# Binder swaps on a GyrI-like domain-containing protein from Corallococcus sp. Z5C101001

Target sequence: MVPRKQLSHRRGPSLTPVSVVKLPELLVVALRVTGTFARLQERVPSAWLALMARLPEMGHRVEPEVFHGVSLQTEESPGMEYTYWVGKQVSECPVVPSGMELLRVPAASHATTRVVGTHEAIAPAYLALFDWERTSGQRFGVHGMADGPGVAYSLERYDSRRQRVTPPYERFDYDIFKMLA

Starting binder sequence: MSKEEFEEALEFIFSANPSLAEIFFLRLLRFYRKIEKVLDQGKSREEAIEEIKELFSDFFEENEKELEEVMK

Structure prediction before any mutation:
Amino acid sequence: MVPRKQLSHRRGPSLTPVSVVKLPELLVVALRVTGTFARLQERVPSAWLALMARLPEMGHRVEPEVFHGVSLQTEESPGMEYTYWVGKQVSECPVVPSGMELLRVPAASHATTRVVGTHEAIAPAYLALFDWERTSGQRFGVHGMADGPGVAYSLERYDSRRQRVTPPYERFDYDIFKMLA
Amino acid sequence: MSKEEFEEALEFIFSANPSLAEIFFLRLLRFYRKIEKVLDQGKSREEAIEEIKELFSDFFEENEKELEEVMK
Repeated sequence: MVPRKQLSHRRGPSLTPVSVVKLPELLVVALRVTGTFARLQERVPSAWLALMARLPEMGHRVEPEVFHGVSLQTEESPGMEYTYWVGKQVSECPVVPSGMELLRVPAASHATTRVVGTHEAIAPAYLALFDWERTSGQRFGVHGMADGPGVAYSLERYDSRRQRVTPPYERFDYDIFKMLA
Repeated sequence: MSKEEFEEALEFIFSANPSLAEIFFLRLLRFYRKIEKVLDQGKSREEAIEEIKELFSDFFEENEKELEEVMK
């Protein structure tokens, strides 16, 4: 007997709770991917495959099944060009592999929510994050604001034991993090 | 693009790639922050309404083009 999913109802704000967590500094060895929205549809999966093939080039990897997508929380996106990083957490990185870069995500509080289920669970999670910011009295950080913090990151944390990191995506079980101001 | 087609494109985006869903959310956050800035500038009601209308027009035009490209 399979219980019915409330999350597939497609009504108002998400049933997925939003909480605040403090994360330590994360060191992420990453491939940078750039492009328009349409181009990222192909380039991001290719970058995940390239990252996976190049894992042996990275020492000091932590949590071997866990991978991160990283984005800048920014008001500035010239010409609808976006940057996304696919990466792997390390405890240190004395030598960065060729064509990769080391992202240093500062220790900070993040709003977080978990996406579990089919693709229908994704939009409600983002609506919950948007509603949380509007109602919580706290704000997501924004990279590049003249009067704000310097760098603000968004993170997705994927565990390959629970869902695929590369397409096809038939089931999701991952966490979204929005760095707070 | 019809309202129904726009909604189908959004569902496609949110279902096809978690990275695209994240990027689209950042577009929405950017848009929301622009509206907040207009409201914070101390402009007359008429000036603020006109600027906000233009922001909505630009947002839908740009996203419609991108969504059509993704859907082809």

Every structure and every outcome described here is computed, judged at the modelled interface, and none has been measured in a laboratory.

## 1. p.Pro18Met/p.Phe25Met/p.Glu36Asn

What happens when three positions on the binder's helix 2 change together? In the parent sequence, Pro18 sits against the target's Phe172 and Tyr174, Phe25 lies among Tyr126, Phe130, Phe140 and Lys178, and Glu36 forms a salt bridge with Arg139.

The modelled interface deteriorates sharply, so the parent sequence stays as it is. The model gives no dependable placement for this candidate, so there are no new contacts to read. One likely factor is charge: asparagine is neutral and cannot keep the salt bridge to Arg139. The three swaps cannot be told apart.

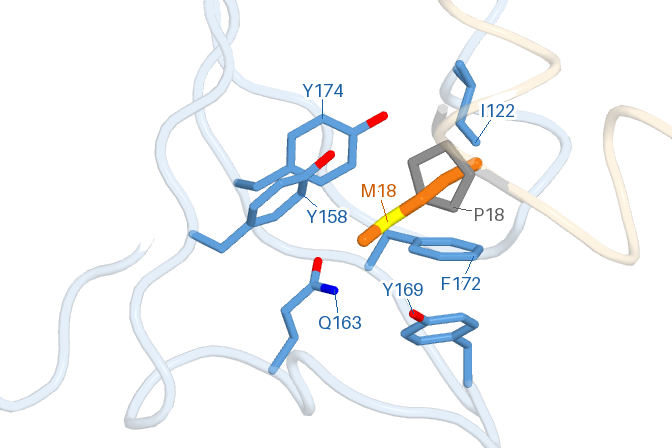
With the old side chain in gray, the new one in orange and the target in blue, this close-up shows p.Pro18Met near Ile122, Tyr158, Gln163, Tyr169, Phe172 and Tyr174. Dashes in these pictures mark polar contacts in a single prediction; only those that persist from model to model count as bonds in the text.

## 2. p.Phe25Leu/p.Ile23Glu

Can helix 2 take an acid at position 23 and a smaller greasy residue at position 25? The parent sequence has Ile23 against the target's Phe37 and Tyr82, and Phe25 in its largely aromatic surroundings around Tyr126 and Phe130.

This candidate falls far behind, and neither swap is kept. Its pose is again too uncertain to show what the new residues touch. A charged glutamate is probably a poor replacement for isoleucine beside Phe37, though leucine at 25 may share the blame.

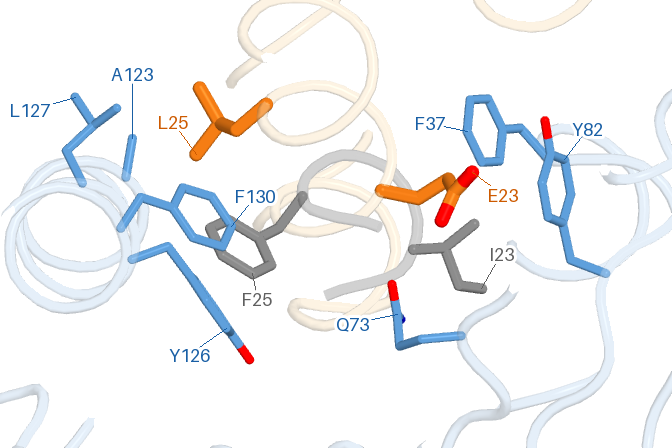
Close-up of p.Phe25Leu and p.Ile23Glu, with target residues Phe37, Gln73, Tyr82, Ala123, Tyr126, Leu127 and Phe130.

## 3. p.Arg27Pro/p.Arg30Phe

What if two arginines in the middle of helix 2 give way to proline and phenylalanine? Arg27 packs against the target's Phe37 and Tyr82 and hydrogen-bonds to Tyr82, while Arg30 rests on Glu75.

The modelled interface deteriorates by a large margin, leaving the parent sequence in place. No trustworthy contacts can be read for either new residue. Proline inside a helix usually disrupts it, which is the likeliest reason, although the phenylalanine also removes a positive charge near Glu75.

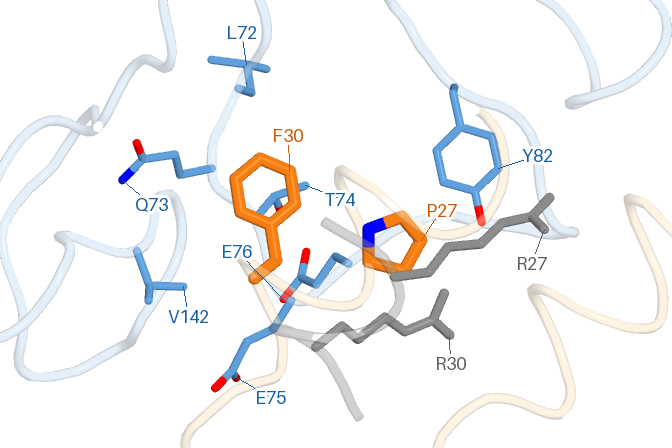
Close-up of p.Arg30Phe and p.Arg27Pro, laid onto the earlier design's pose, with target residues Leu72, Gln73, Thr74, Glu75, Glu76, Tyr82 and Val142.

## 4. p.Pro18Ala/p.Glu66Arg

Does a smaller residue at the start of helix 2 work alongside a reversed charge on helix 3? Pro18 touches the target's Phe172 and Tyr174. Glu66 packs on Phe37 and Met80, and its side chain hydrogen-bonds to the backbone of Phe37.

Here too the modelled interface becomes much worse, and the parent sequence is retained. The candidate has no reliable pose. Alanine offers less surface than proline to the two aromatic residues, which may matter, but the pairing leaves the cause open.

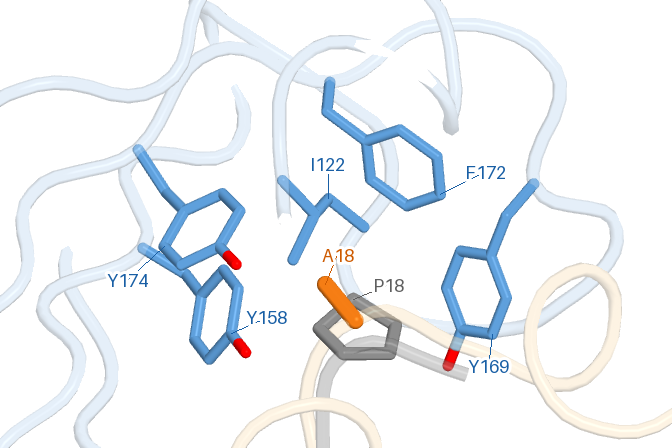
Close-up of p.Pro18Ala, with target residues Ile122, Tyr158, Tyr169, Phe172 and Tyr174.

## 5. p.Glu11Thr/p.Ile13Asn/p.Glu66Arg

How does arginine at position 66 fare with two swaps on helix 1 instead? Glu11 has no steady target contact, Ile13 packs on the target's Phe37, and Glu66 holds the Phe37 backbone and touches Met80.

The modelled interface deteriorates, plainly but less drastically than in the candidates above, and nothing is carried forward. This time there are contacts to read: Thr11 reaches His119, Asn13 hydrogen-bonds to Gln41, and Arg66 keeps only its packing on Phe37. Trading greasy Ile13 for polar asparagine probably costs apolar contact with Phe37.

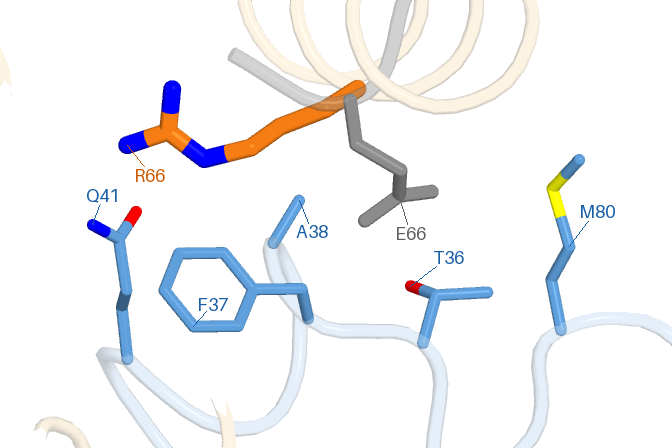
Close-up of p.Glu66Arg, with target residues Thr36, Phe37, Ala38, Gln41 and Met80.

## 6. p.Arg27Asp/p.Tyr32Leu

What if Arg27 becomes acidic and Tyr32 loses its ring? In the parent sequence, Arg27 packs on the target's Phe37 and Tyr82 with a hydrogen bond to Tyr82, and Tyr32 packs on Phe130.

The modelled interface improves by a large margin. Both swaps are carried forward, so the parent sequence now has Asp27 and Leu32. Asp27 keeps the hydrogen bond and packing with Tyr82 but gives up Phe37, and Leu32 still covers Phe130. Both replacements thus preserve a key contact with a smaller side chain, which may be why they are tolerated; the contacts do not explain the size of the gain.

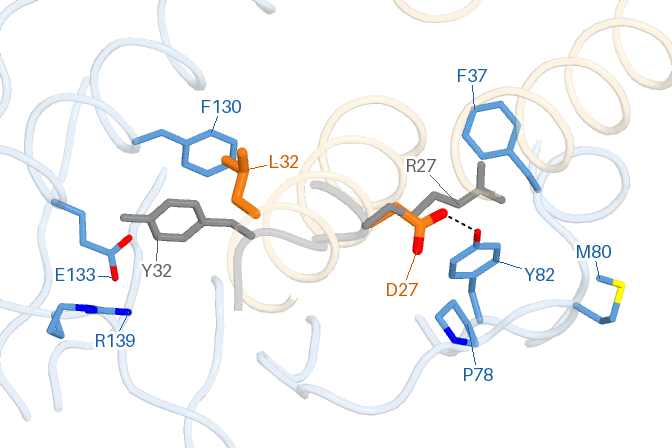
Close-up of p.Arg27Asp and p.Tyr32Leu, with target residues Phe37, Pro78, Met80, Tyr82, Phe130, Glu133 and Arg139.

## 7. p.Ser19Gly/p.Leu26Gln/p.Asp27Ser

Can helix 2 trade these three residues for glycine, glutamine and serine? Ser19 hydrogen-bonds to the target's Tyr84, Leu26 packs on Gln73, and the newly adopted Asp27 hydrogen-bonds to Tyr82.

The modelled interface deteriorates, and the parent sequence keeps all three of its residues. Gln26 gains hydrogen bonds to Ser71 and Ser154, yet Gly19 and Ser27 have only faint contact with the target. The lost hydrogen bonds to Tyr84 and Tyr82 are a plausible reason, and the new ones at position 26 do not make up for them.

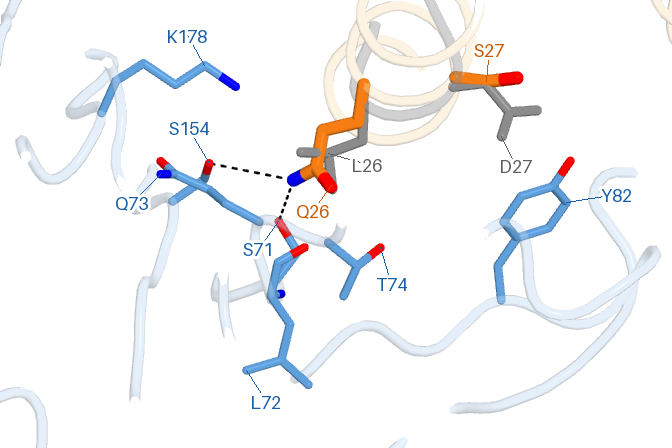
Close-up of p.Leu26Gln and p.Asp27Ser, with target residues Ser71, Leu72, Gln73, Thr74, Tyr82, Ser154 and Lys178.

## 8. p.Ser15Gly/p.Leu29His/p.Lys53Glu

What does one swap on each helix do? Ser15 on helix 1 packs on the target's His119, Leu29 on helix 2 packs on Phe130 and Phe140, and Lys53 on helix 3 has no steady contact.

The modelled interface improves plainly, and Gly15, His29 and Glu53 all join the parent sequence. His29 keeps both phenylalanines and adds a hydrogen bond to Glu133, while Gly15 only grazes the target and Glu53 touches nothing steadily. The polar, aromatic histidine suits a site with both rings and an acid, so it is the likeliest contributor, though no candidate tests it alone.

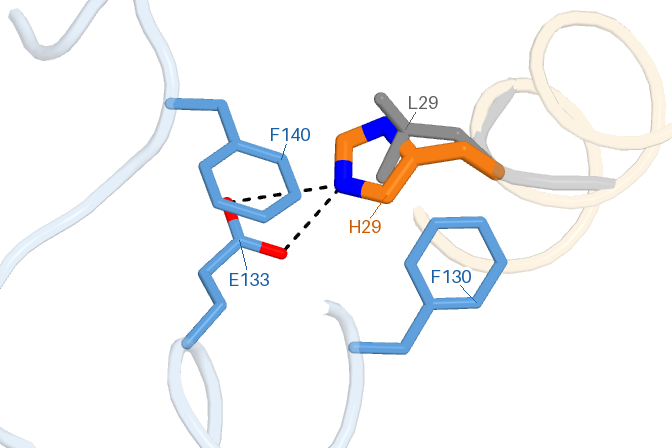
Close-up of p.Leu29His, with target residues Phe130, Glu133 and Phe140.

## 9. p.Ile23Val/p.Arg30Ser

Are the full lengths of Ile23 and Arg30 needed? Ile23 now packs on the target's Phe37, Leu40, Tyr82 and Tyr84. Arg30 hydrogen-bonds to Thr74, through both its side chain and its backbone, and lies along Glu75, Glu76 and Ser77.

The modelled interface barely changes, and the parent sequence stands. Val23 loses only Tyr84, which fits its similar greasy character. Ser30 keeps just Glu75, so the many contacts of Arg30 seem to add little to the prediction.

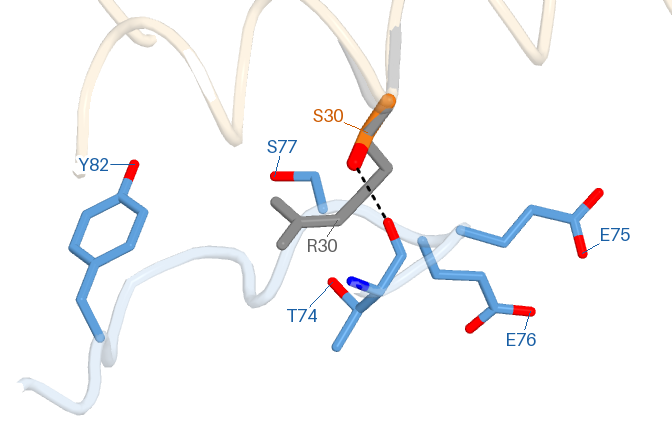
Close-up of p.Arg30Ser, with target residues Thr74, Glu75, Glu76, Ser77 and Tyr82.

## 10. p.Asp27Ser/p.Glu36Tyr

What if serine returns at position 27, now with tyrosine at position 36? Asp27 hydrogen-bonds to the target's Tyr82, and Glu36 forms its salt bridge with Arg139.

A steep deterioration follows, so both acids stay in the parent sequence. Ser27 has little more than a glancing contact with Tyr82, and Tyr36 shifts to packing on Arg134. Losing two negatively charged side chains, one of them paired with an arginine, probably hurts, but the shares cannot be separated.

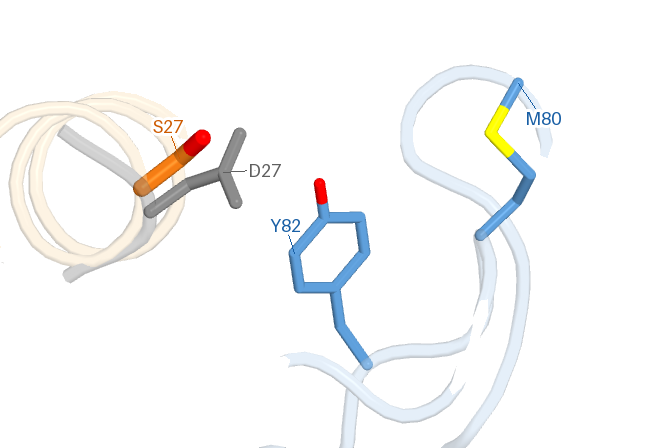
Close-up of p.Asp27Ser, with target residues Met80 and Tyr82.

## 11. p.Ser19Ala/p.Leu28Tyr

Does position 19 need its hydroxyl, and can position 28 take a ring? Ser19 hydrogen-bonds to the target's Tyr84, and Leu28 packs on Phe130.

The modelled interface holds level, and neither swap is adopted. Ala19 loses the hydrogen bond but packs on Val44 and Tyr84, while Tyr28 still packs on Phe130. Alanine's apolar contact may offset the missing hydrogen bond, and a leucine or a tyrosine can each cover a phenylalanine.

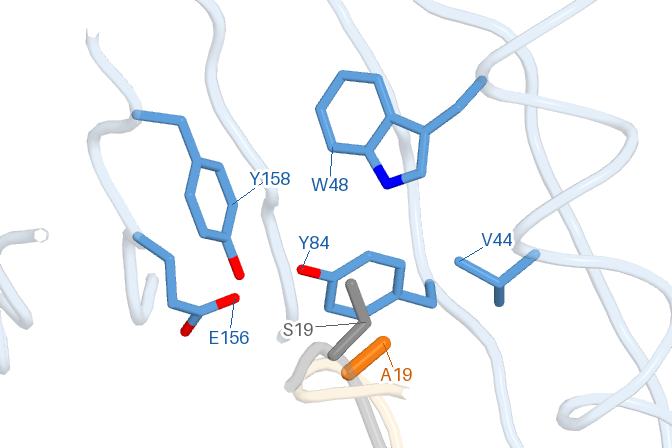
Close-up of p.Ser19Ala, with target residues Val44, Trp48, Tyr84, Glu156 and Tyr158.

## 12. p.Pro18Ala/p.Glu66Leu

How does alanine at position 18 behave in the current parent sequence, this time beside a greasy residue at 66? Pro18 now packs on the target's Tyr158, Tyr169, Phe172 and Tyr174. Glu66 packs on Phe37 and hydrogen-bonds to the backbone of Phe37 and Ala38.

The candidate drops far below the parent sequence, which remains unchanged. Ala18 loses Tyr169 but keeps the other three aromatics, and Leu66 keeps Phe37 without the hydrogen bonds. Alanine's smaller surface is one possible cause, yet the modest contact losses do not fully account for so large a fall.

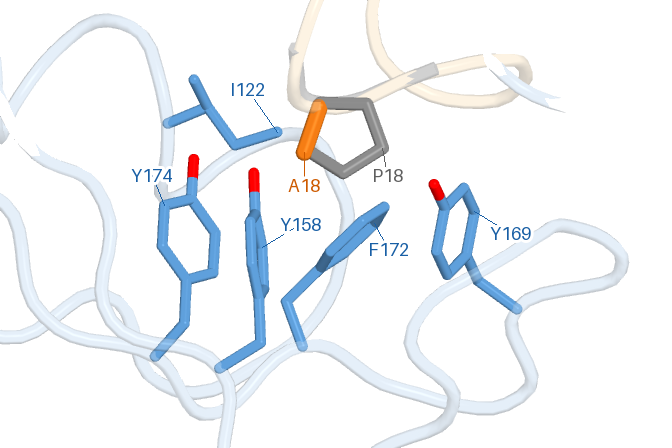
Close-up of p.Pro18Ala, with target residues Ile122, Tyr158, Tyr169, Phe172 and Tyr174.

## 13. p.Ala48Lys/p.Glu62Thr/p.Glu66Ala

How much does helix 3 depend on its two glutamates? Glu62 packs on the target's Met80, Glu66 holds the backbone of Phe37 and Ala38, and Ala48 has no steady contact.

Little moves: the modelled interface stays about where it was, and the parent sequence carries on. Lys48 and Thr62 make no steady contact, and Ala66 keeps only Phe37. The hydrogen bonds of Glu66 therefore look dispensable in the prediction, perhaps because small, apolar alanine still sits comfortably by Phe37.

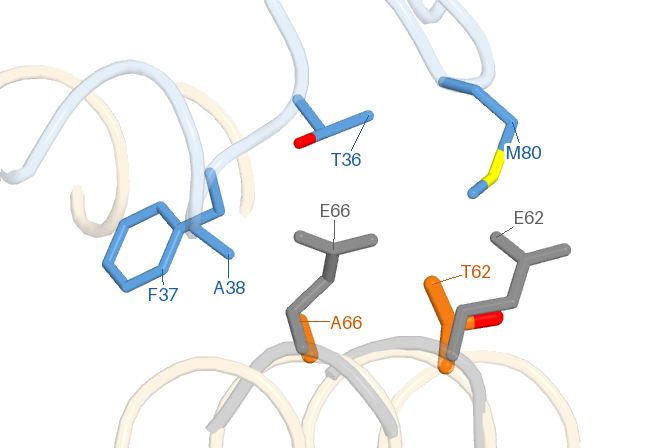
Close-up of p.Glu66Ala and p.Glu62Thr, with target residues Thr36, Phe37, Ala38 and Met80.

## 14. p.Phe25Met/p.Glu69Gln

Can methionine stand in for Phe25 when position 69 also becomes neutral? Phe25 now packs on the target's Ala123, Tyr126, Leu127 and Phe130, and Glu69 packs on Ala38.

The modelled interface deteriorates, and Phe25 and Glu69 both stay. Met25 keeps every neighbor except Ala123, whereas Gln69 hardly meets Ala38. Methionine is greasy but has no aromatic ring to place beside Tyr126 and Phe130, a likely though unisolated reason.

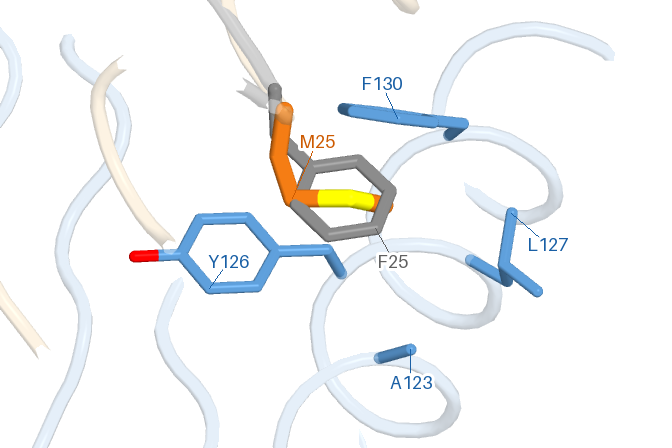
Close-up of p.Phe25Met, with target residues Ala123, Tyr126, Leu127 and Phe130.

## 15. p.Glu11His/p.Glu36Thr/p.Glu66Ile

What if three glutamates, one on each helix, lose their charge? Glu11 lies close to the target's Glu120, a like charge; Glu36 pairs with Arg139; Glu66 holds the backbone of Phe37 and Ala38.

The modelled interface deteriorates severely, and the parent sequence keeps its glutamates. His11 gains a hydrogen bond to His119 and Ile66 packs on Phe37 and Met80, but Thr36 has no steady contact. The missing salt bridge to Arg139 is the clearest loss, though not a proven cause.

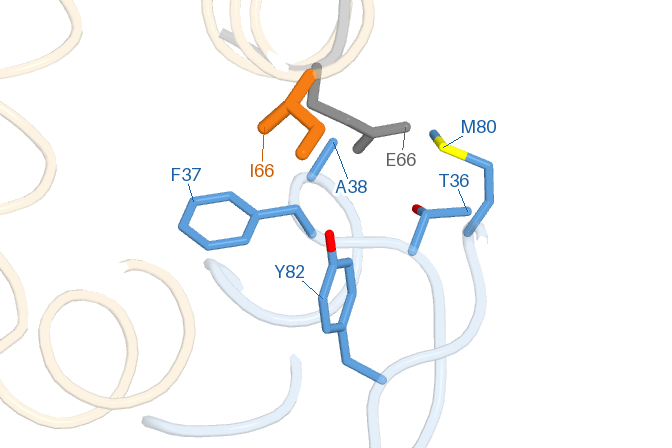
Close-up of p.Glu66Ile, with target residues Thr36, Phe37, Ala38, Met80 and Tyr82.

## 16. p.Pro18Gln/p.Phe25Leu

Can a longer polar residue fill Pro18's place while leucine replaces Phe25? Pro18 touches four target aromatics, Tyr158, Tyr169, Phe172 and Tyr174, and Phe25 packs on Ala123, Tyr126, Leu127 and Phe130.

This candidate ranks far lower, and neither swap enters the parent sequence. Gln18 still meets all four aromatics, but Leu25 retains only Tyr126. The smaller, ringless leucine probably leaves much of Phe25's site uncovered, while glutamine's polarity may also count against it.

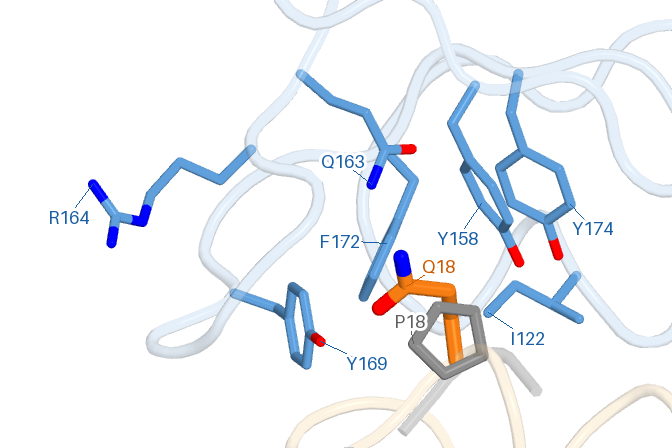
Close-up of p.Pro18Gln, with target residues Ile122, Tyr158, Gln163, Arg164, Tyr169, Phe172 and Tyr174.

## 17. p.Glu62Arg/p.Val70Thr

What do a reversed charge at 62 and a more polar residue at 70 do to helix 3? Glu62 packs on the target's Met80, and Val70 packs on Ala38 and Gln41.

The modelled interface deteriorates, so the parent sequence is kept. Arg62 only skims Ser77 and Gly79, and Thr70 keeps Gln41 but loses Ala38. Threonine's added polarity may suit Ala38 less well than valine does, but the effect of Arg62 is not separated from it.

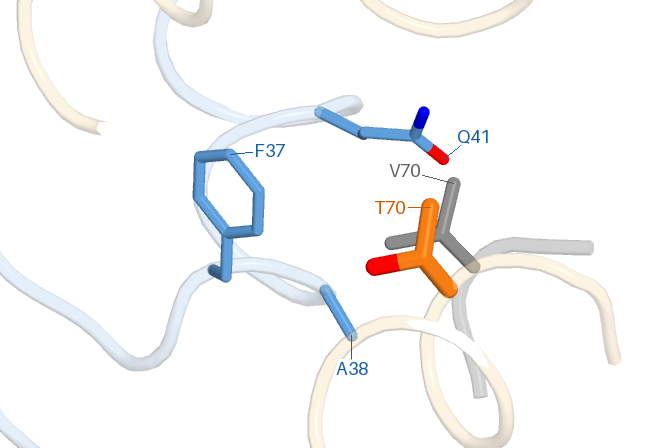
Close-up of p.Val70Thr, with target residues Phe37, Ala38 and Gln41.

## 18. p.Glu22Gln/p.Glu66Gln

Do Glu22 and Glu66 need their charge? Glu22 forms a salt bridge with the target's Lys178 and hydrogen bonds to Tyr126 and Ser154, but also lies near the like-charged Glu156. Glu66 holds the backbone of Phe37 and Ala38.

The modelled interface stays about level, and both glutamates remain. Gln22 loses the salt bridge and hydrogen-bonds to Ser71 instead, while Gln66 hydrogen-bonds to Tyr82. Neutral glutamine gives up the attraction to Lys178 but also eases the repulsion from Glu156, which may balance out.

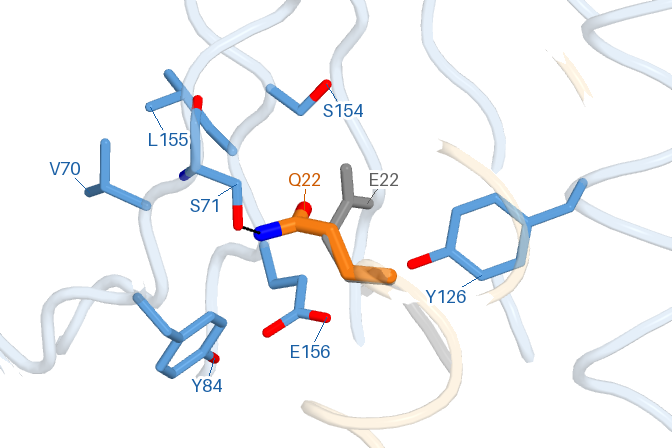
Close-up of p.Glu22Gln, with target residues Val70, Ser71, Tyr84, Tyr126, Ser154, Leu155 and Glu156.

## What does this target want from a binder?

The overall best is the candidate from the eighth trial, which combines p.Ser15Gly, p.Arg27Asp, p.Leu29His, p.Tyr32Leu and p.Lys53Glu and is predicted to be far better than the start.

Final binder sequence: MSKEEFEEALEFIFGANPSLAEIFFLDLHRFLRKIEKVLDQGKSREEAIEEIEELFSDFFEENEKELEEVMK

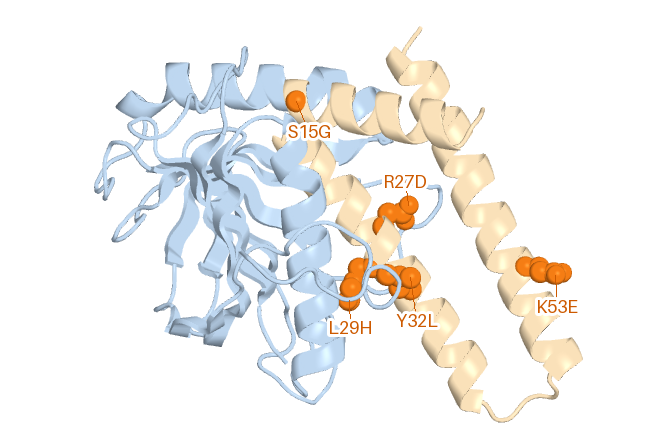
The whole final complex, with the target in pale blue, the binder in pale orange, and the side chains that differ from the start as orange spheres.

The predictions favor a helix 2 that carries most of the interface. At position 25 they favor phenylalanine among Tyr126, Leu127 and Phe130: every candidate with methionine or leucine there does worse, though always alongside another swap. Proline at 18, facing the target's aromatic cluster, has a similar record against methionine, alanine and glutamine, with the same doubt.

Position 23 wants a greasy side chain; valine appears acceptable, while glutamate appears in a much poorer candidate. Acids are favored at 27, beside Tyr82, and at 36, opposite Arg139, since every candidate that removes either one loses ground. Histidine at 29 is a promising match for Phe130, Phe140 and Glu133, but its own contribution is unproven.

Other positions look more forgiving. Serine or alanine can serve at 19, arginine or serine at 30, and glutamate or glutamine at 22. At 66, alanine and glutamine hold level, whereas arginine, leucine and isoleucine appear only in poorer candidates. Valine at 70 is the safer choice by Ala38.

What to avoid, then, is proline within helix 2, charge in the greasy patch around Phe37, and the loss of the acid that faces Arg139. A new hydrogen bond is not enough by itself: several candidates gain one and are still predicted to be worse.